Tuning a minibinder against a YwpF-like protein

The starting design is a 76-residue minibinder that lays three strands across strands and neighbouring loops of its target, the YwpF-like protein from Anoxybacillus. All structures and binding outcomes here are computed estimates, not measurements.

Target sequence: MKTFKLVALTLLHEQKQDIPLIDGLIINKEDENKQWLIEAYVEQTYRELFTSLKESGATFDALVTISRKTNDPAHVRATVRSITIMSERMSVLMDATLVKRSNLAEVVLEDLVHRGLHGETLLQQFKEHMHTKRG

Starting sequence: QRRRRRKKKVFRFIFIDEETNNVYVVPVEVEVEVDEEEEEEVVKKIIKKYIKKGRKKYGENLSPSVRLLETFVIEQ

Folding the sequences together gives this model.
């Protein structure tokens, strides 16, 4: 098992949403299932967002930046396991699996097409999503 | 003063169940005195308290094979 600092989190759920982190942790269990645990310590203004994801049981894509903000983000597919409300802030625990970089473009394109986008709108949204991986 | 300067700290405890390999991430918010001893002593007190209460609080099925693996302090 290895632990890393989570320094940036972007959700790719409905739209791109950058989630400001007060602190964050990634746990790589280093097991056969290639499972990660991700904890995000965030402002309570995001409570409705993460509660909705947890209650719906939604699987969502996210971009996570590990150790240093200058590192390229990794693409994960995640679910919310638990939310712990504290006096001023909250902790969100997520189960995640790494999505190989070669599949990112396919995931984004499939999602946009599934949502009914086509033509120039599709291209614009695709470019916007792929721009996140460069940041 | 009965309640001297206190600040809130958030600890993150990582537990593992060695029988199942389940990993538990437990954030804990506590108030500590500003001039209190090293964080290591505070952590020991918290862990001792949570291990004793953990068998009750996390249900009757909490295995004796659960171990503390790592502790983090979340900077606020």
């Amino acid at each position: 098992m290895k632990t890393f600092k989570l320094v940036a989190l972007t959700l790719l759920h409905e739209q791109k949403q950058d989630i400001p982190l007060i602190d964050g942790l990634i746990i790589n269990k280093e097991d056969e299932n290639k499972q990660w645990l991700i904890e995000a310590y965030v402002e309570q203004t995001y409570r409705e967002l993460f509660t909705s994801l947890k209650e719906s049981g939604a699987t969502f894509d996210a971009l996570v930046t590990i150790s240093r903000k200058t590192n390229d983000p990794a693409h994960v597919r995640a679910t919310v396991r638990s939310i712990t409300i504290m006096s001023e802030r909250m902790s969100v625990l997520m189960d995640a699996t790494l999505v190989k970089r070669s599949n990112l473009a396919e995931v984004v394109l499939e999602d946009l097409v599934h949502r009914g986008l086509h033509g120039e709108t599709l291209l614009q949204q695709f470019k916007e999503h792929m721009h996140t991986k460069r940041g | 003063q009965r309640r001297r300067r206190r600040k809130k700290k958030v600890f993150r405890f990582i537990f593992i169940d060695e029988e199942t390999n389940n990993v538990y991430v437990v954030p804990v918010e506590v108030e500590v005195e500003v001039d209190e001893e090293e964080e290591e002593e505070v952590v020991k007190k918290i862990i001792k308290k949570y291990i004793k209460k953990g068998r009750k609080k996390y249900g009757e099925n909490l295995s004796p094979s659960v171990r503390l693996l790592e502790t983090f302090v979340i900077e606020q």

Residues belong to the binder unless marked as the target's. On the first strand, Arg12 forms salt bridges with target Asp23 and Glu39, flanked by nonpolar Val10 and Ile14. The second strand runs from target Met1 to Ser87, and the third covers target Leu25 and Tyr41. Each step alters the parent sequence, the best design so far.

1. What happens with threonine in place of Val25, which touches target Leu93, and methionine in place of Ile74, which touches target Asp23 and Tyr41? Computed binding goes down, and no reliable pose emerges. A hydroxyl may suit the leucine poorly, though either substitution could be responsible.

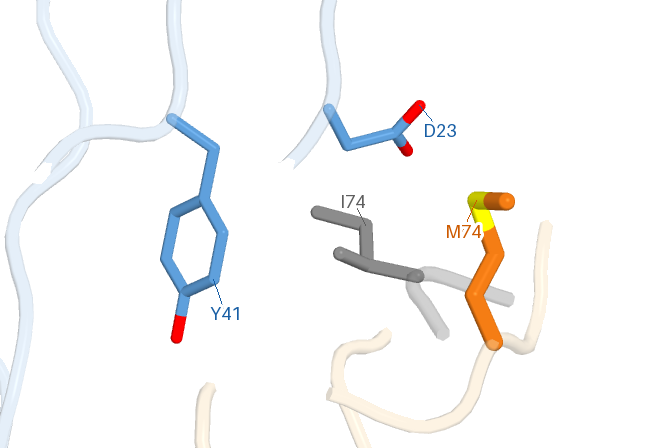
Methionine (orange) in place of Ile74 (gray), overlaid on the parent pose, with target Asp23 and Tyr41 (blue). Throughout, dashed lines are the polar contacts of just the one model drawn; the text counts only contacts that most of the models share.

2. On the second strand, Asn21 grazes target Lys29, and Pro27 rests on target Thr84, Met86 and Ser91. How do aspartate and alanine, respectively, fare in their places? The variant is a poorer predicted binder, with uncertain placement. Alanine may cover too little surface.

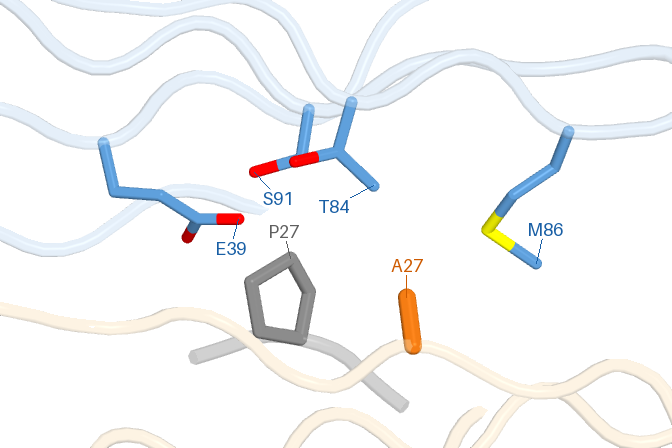
Alanine in place of Pro27, near target Thr84, Met86 and Ser91.

3. What about methionine in place of that same Pro27, with valine in place of Ile14, which touches target Met1 and Ile27? Computed binding goes up, and both enter the parent sequence. Val14 retains target Ile27, while Met27 spans target Glu39, Tyr41, Met86 and Ser91. Methionine's flexible reach plausibly helps, although its effect is not isolated.

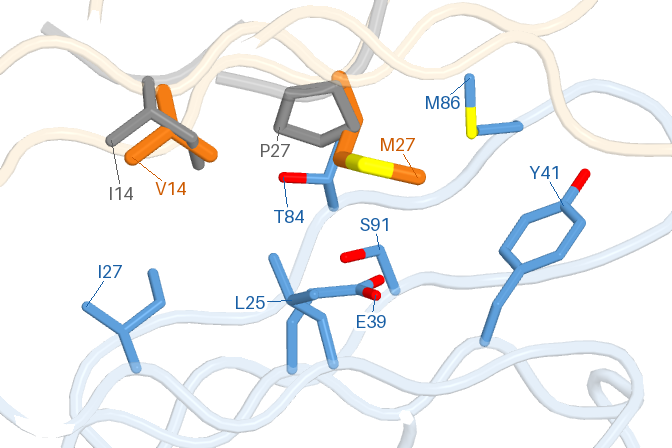
Methionine in place of Pro27 and valine in place of Ile14, with target Ile27, Tyr41 and Met86.

4. Val10 meets target Tyr41 and Met86, and Ile16 meets target Met1. What follows from isoleucine in place of Val10 and valine in place of Ile16? Computed binding holds about level, so neither is kept. Both retain their partners, suggesting tolerance for one carbon more or less.

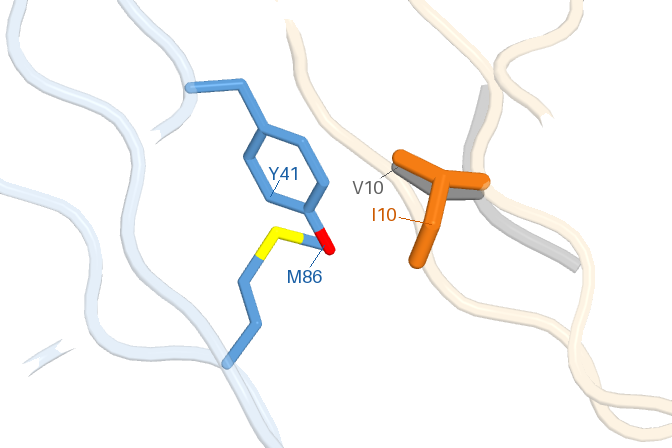
Isoleucine in place of Val10, beside target Tyr41 and Met86.

5. Glu29 hydrogen-bonds to target Ser87, and Glu70 to target Thr3. What if leucine and arginine, respectively, take their places? The design is expected to be a weaker binder. In a shifted pose, Arg70 pairs with target Asp23 but approaches positive target Lys5. That repulsion, or leucine's loss of the hydrogen bonds, may be the cost.

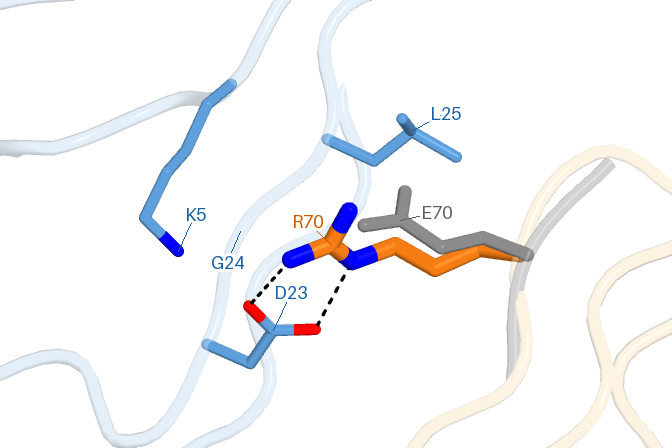
Arginine in place of Glu70, with the parent overlaid on the new pose, near target Lys5 and Asp23.

6. How does glycine do in place of Asn21, which skims target Met1, Lys29 and Asp31, alongside methionine in place of Ile74, on target Asp23 and Tyr41? Computed binding drops sharply. Met74 trades target Tyr41 for Ile22, and Gly21 only brushes target Arg81. Glycine may also loosen its strand.

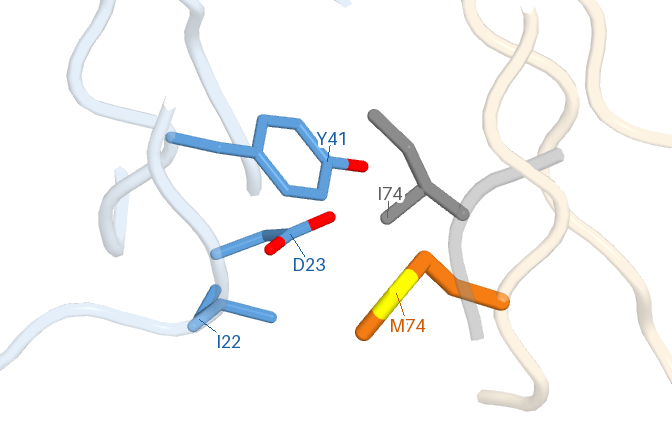
Methionine in place of Ile74, with target Ile22, Asp23 and Tyr41.

7. On the third strand, what comes of lysine in place of Leu69, against target Met1, and tyrosine in place of Phe72, against target Leu25? Predicted binding is essentially unchanged, and the parent sequence stays. Both contacts persist. Tyr72 adds a hydrogen bond to target Thr3, perhaps merely replacing one with water.

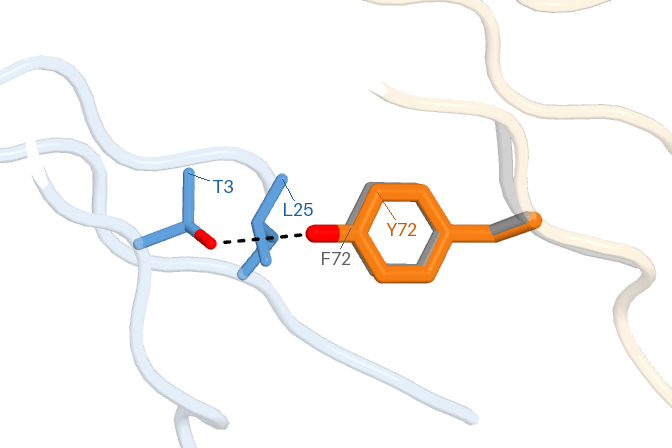
Tyrosine in place of Phe72, beside target Thr3 and Leu25.

8. What about aspartate in place of Glu70, bonded to target Thr3, and glutamate in place of Ile74, on target Asp23 and Tyr41? This is a poorer predicted binder. The pose moves, and Glu74 bonds to target Tyr41 and Arg89. However, Asp70 nears the like-charged target Asp23 and Val10 loses its packing, which may outweigh those gains.

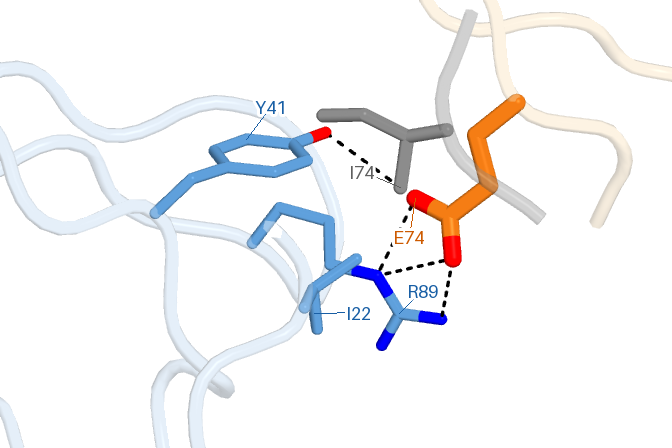
Glutamate in place of Ile74, with the parent overlaid on the new pose, near target Tyr41 and Arg89.

9. Val14 touches target Ile27, and Glu70 bonds to target Thr3. What do isoleucine and valine, respectively, do in their places? Computed binding stays about the same, and neither is adopted. The binder shifts, Ile14 meets target Glu39, and Val70 has no lasting partner, so Glu70's hydrogen bond seems dispensable.

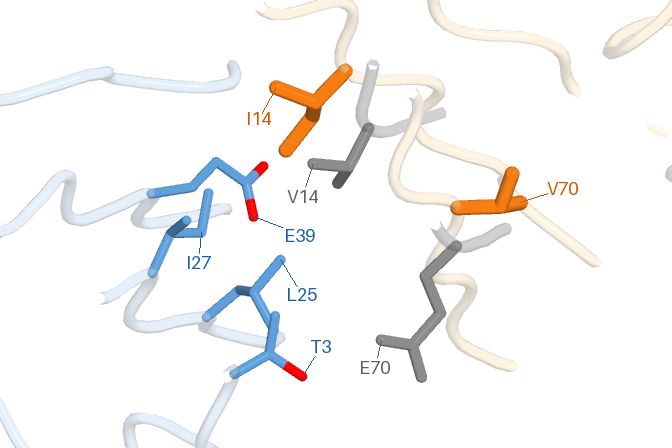
Isoleucine in place of Val14 and valine in place of Glu70, with target Thr3, Ile27 and Glu39.

10. What if glutamate goes in place of both Arg67, which lacks a steady partner, and Gln76, which hydrogen-bonds to target Arg89? The result is expected to be a stronger binder and becomes the parent sequence. Terminal Glu76 forms a salt bridge with target Arg89 and a hydrogen bond with target Tyr41. That pairing is a likely reason, though Glu67, without stable contacts, could help through overall charge.

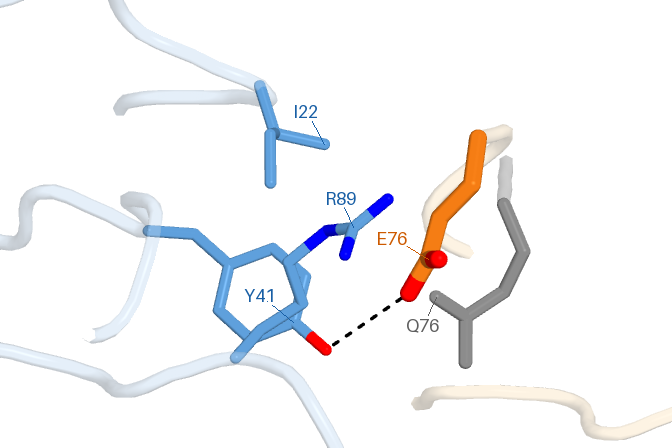
Glutamate in place of Gln76, near target Tyr41 and Arg89.

11. Arg12 bridges target Asp23 and Glu39, while Met27 lies among target Glu39, Tyr41, Met86 and Ser91. How do isoleucine and tryptophan, respectively, fare there? Computed binding falls steeply, leaving no dependable pose. Isoleucine cannot form salt bridges, and tryptophan may be too bulky.

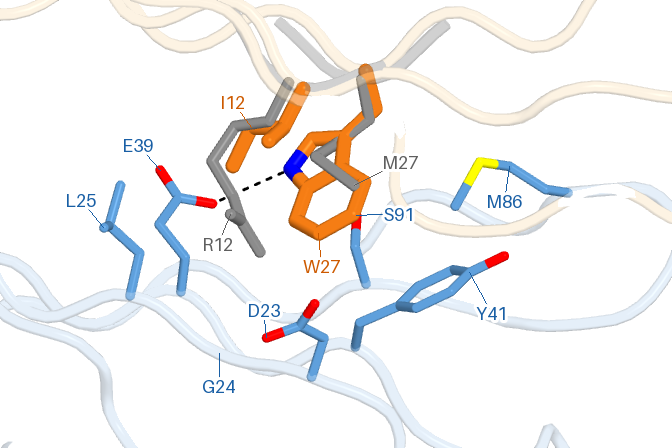
Isoleucine in place of Arg12 and tryptophan in place of Met27, with target Asp23, Glu39 and Tyr41.

12. And leucine in place of Arg12, at that acidic pair, with glutamine in place of Glu76, the partner of target Tyr41 and Arg89? This is a far poorer predicted binder that cannot be placed with confidence. Earlier designs dock with Gln76, so suspicion falls mainly on losing arginine.

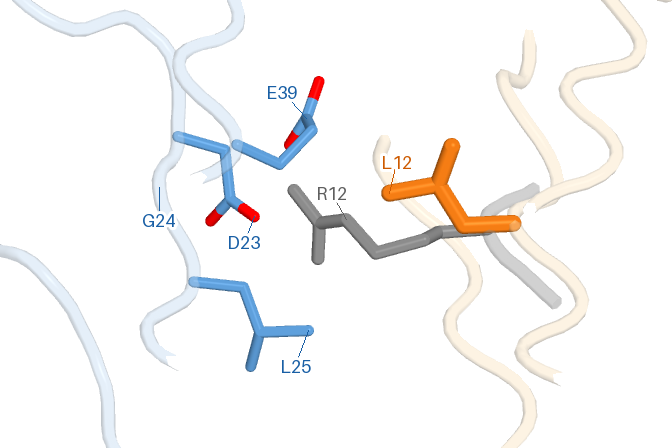
Leucine in place of Arg12, overlaid on the parent pose, near target Asp23 and Glu39.

13. At the same two salt-bridging positions, what about glutamine in place of Arg12 and threonine in place of Glu76? Computed binding goes far down. In a shifted pose, Gln12 hydrogen-bonds to target Glu39 alone, and Thr76 finds no steady contact. Polarity apparently cannot stand in for charge.

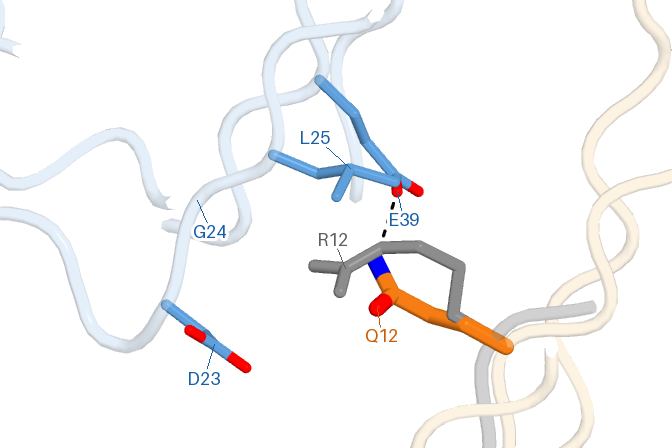
Glutamine in place of Arg12, with target Asp23, Leu25 and Glu39.

14. What does asparagine do in place of both Lys8, bonded to target Ser87, and Arg12, paired with target Asp23 and Glu39? A much weaker binder is expected, and its pose is unresolved. The short, neutral amide probably cannot span the two acids.

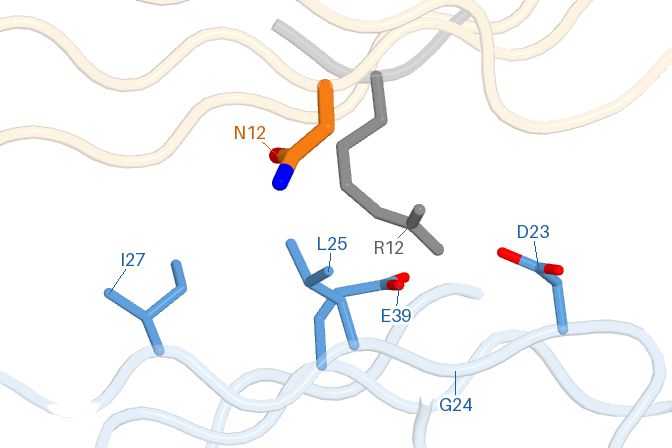
Asparagine in place of Arg12, overlaid on the parent pose, near target Asp23 and Glu39.

15. What follows from arginine in place of Glu70, at target Thr3, and aspartate in place of Glu76, at target Tyr41 and Arg89? Computed binding declines greatly, with no trustworthy pose. Aspartate may fall short of its partners, and arginine may meet repulsion as in step 5.

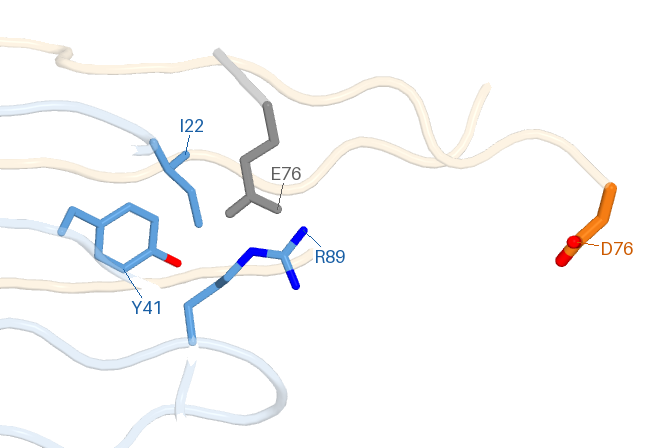
Aspartate in place of Glu76, overlaid on the parent pose, near target Tyr41 and Arg89.

16. How about methionine in place of Val10, on target Tyr41, and valine in place of Asn22, which brushes target Met1? The variant is a much poorer predicted binder. Met10 touches target Tyr41 and Met86, Val22 grazes target Arg81, and Glu29 loses its bond to the backbone of target Ser87. These modest changes hardly explain so large a drop.

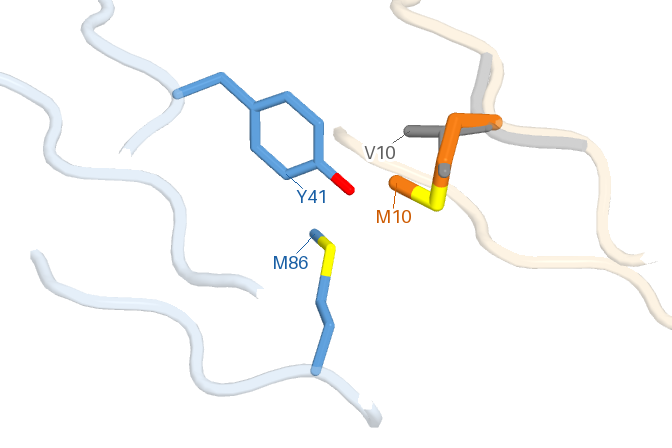
Methionine in place of Val10, beside target Tyr41 and Met86.

17. Val23 lies against target Met1, Ile27, Lys29 and Leu37, with a backbone bond to target Arg81, while Val30 has no steady partner. What if alanine replaces both? Computed binding goes up greatly, and both join the parent sequence. Ala23 keeps only target Met1 and Ile27, while Val10 regains target Met86 and Val25 reaches target Glu39. A smaller side chain may let the sheet settle better, but the contacts do not establish the cause.

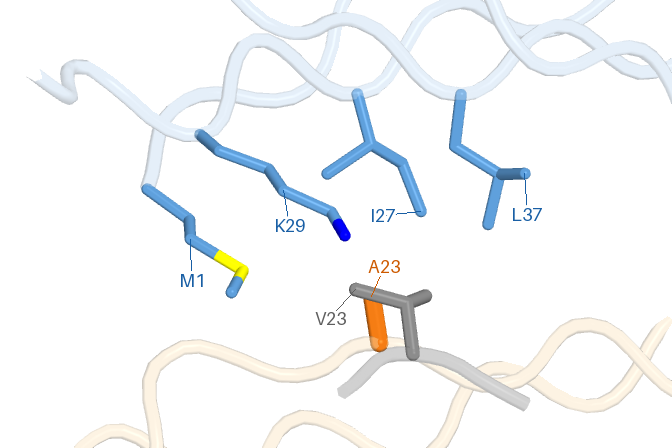
Alanine in place of Val23, with target Met1, Ile27, Lys29 and Leu37.

18. What comes of isoleucine in place of Arg12, still bridging target Asp23 and Glu39, and glycine in place of Glu29, on target Met86 and Ser87? The design is expected to be a far weaker binder and has no convincing pose. Removing two polar anchors is the probable cause.

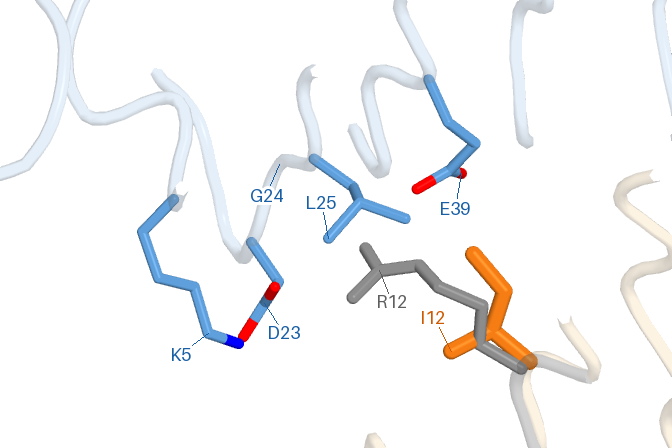
Isoleucine in place of Arg12, overlaid on the parent pose, near target Lys5, Asp23 and Glu39.

19. Loop residue Glu18 skims target Met1, and Asn21 rests against it. How do methionine and tryptophan, respectively, fare in their places? Computed binding goes down sharply. Met18 meets target Met1 and Lys29, and Trp21 spreads over target Lys29, Gln35, Trp36 and Leu37. Accommodating them may displace the binder, since Lys8 leaves target Ser87 and Val10 leaves target Tyr41.

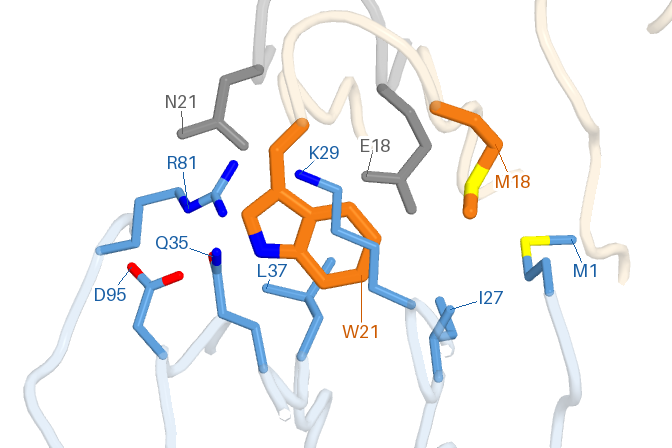
Methionine in place of Glu18 and tryptophan in place of Asn21, with the parent overlaid on the new pose, near target Met1, Lys29 and Leu37.

The best design comes from step 17 and is a far better predicted binder than the start. It carries Val14, Ala23, Met27, Ala30, Glu67 and Glu76.

Final sequence: QRRRRRKKKVFRFVFIDEETNNAYVVMVEAEVEVDEEEEEEVVKKIIKKYIKKGRKKYGENLSPSVELLETFVIEE

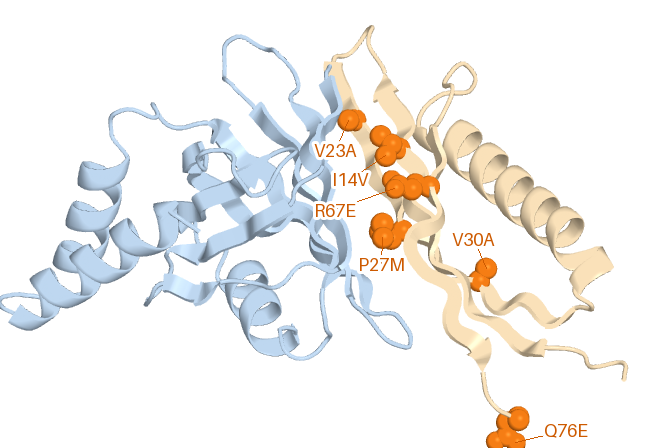
The final complex, with the target pale blue, the binder pale orange and substituted side chains as orange spheres.

In this confidently modelled complex, the third strand appears to have slid. Glu67 pairs with target Lys5, Leu69 covers target Asp23 and Tyr41, and Glu70 takes over from Glu76 at target Tyr41 and Arg89.

The predictions favor arginine at position 12, facing target Asp23 and Glu39: every variant lacking it fares far worse, though each carries a second substitution. They also favor an acidic side chain reaching target Arg89, hydrogen bonding from positions 8 and 29 to target Ser87, modest nonpolar residues at 10 and 25, methionine at 27, and alanines at 23 and 30, tested only together. They disfavor combinations that remove the polar anchors, put glycine in the second strand, or add tryptophan at 21 or 27.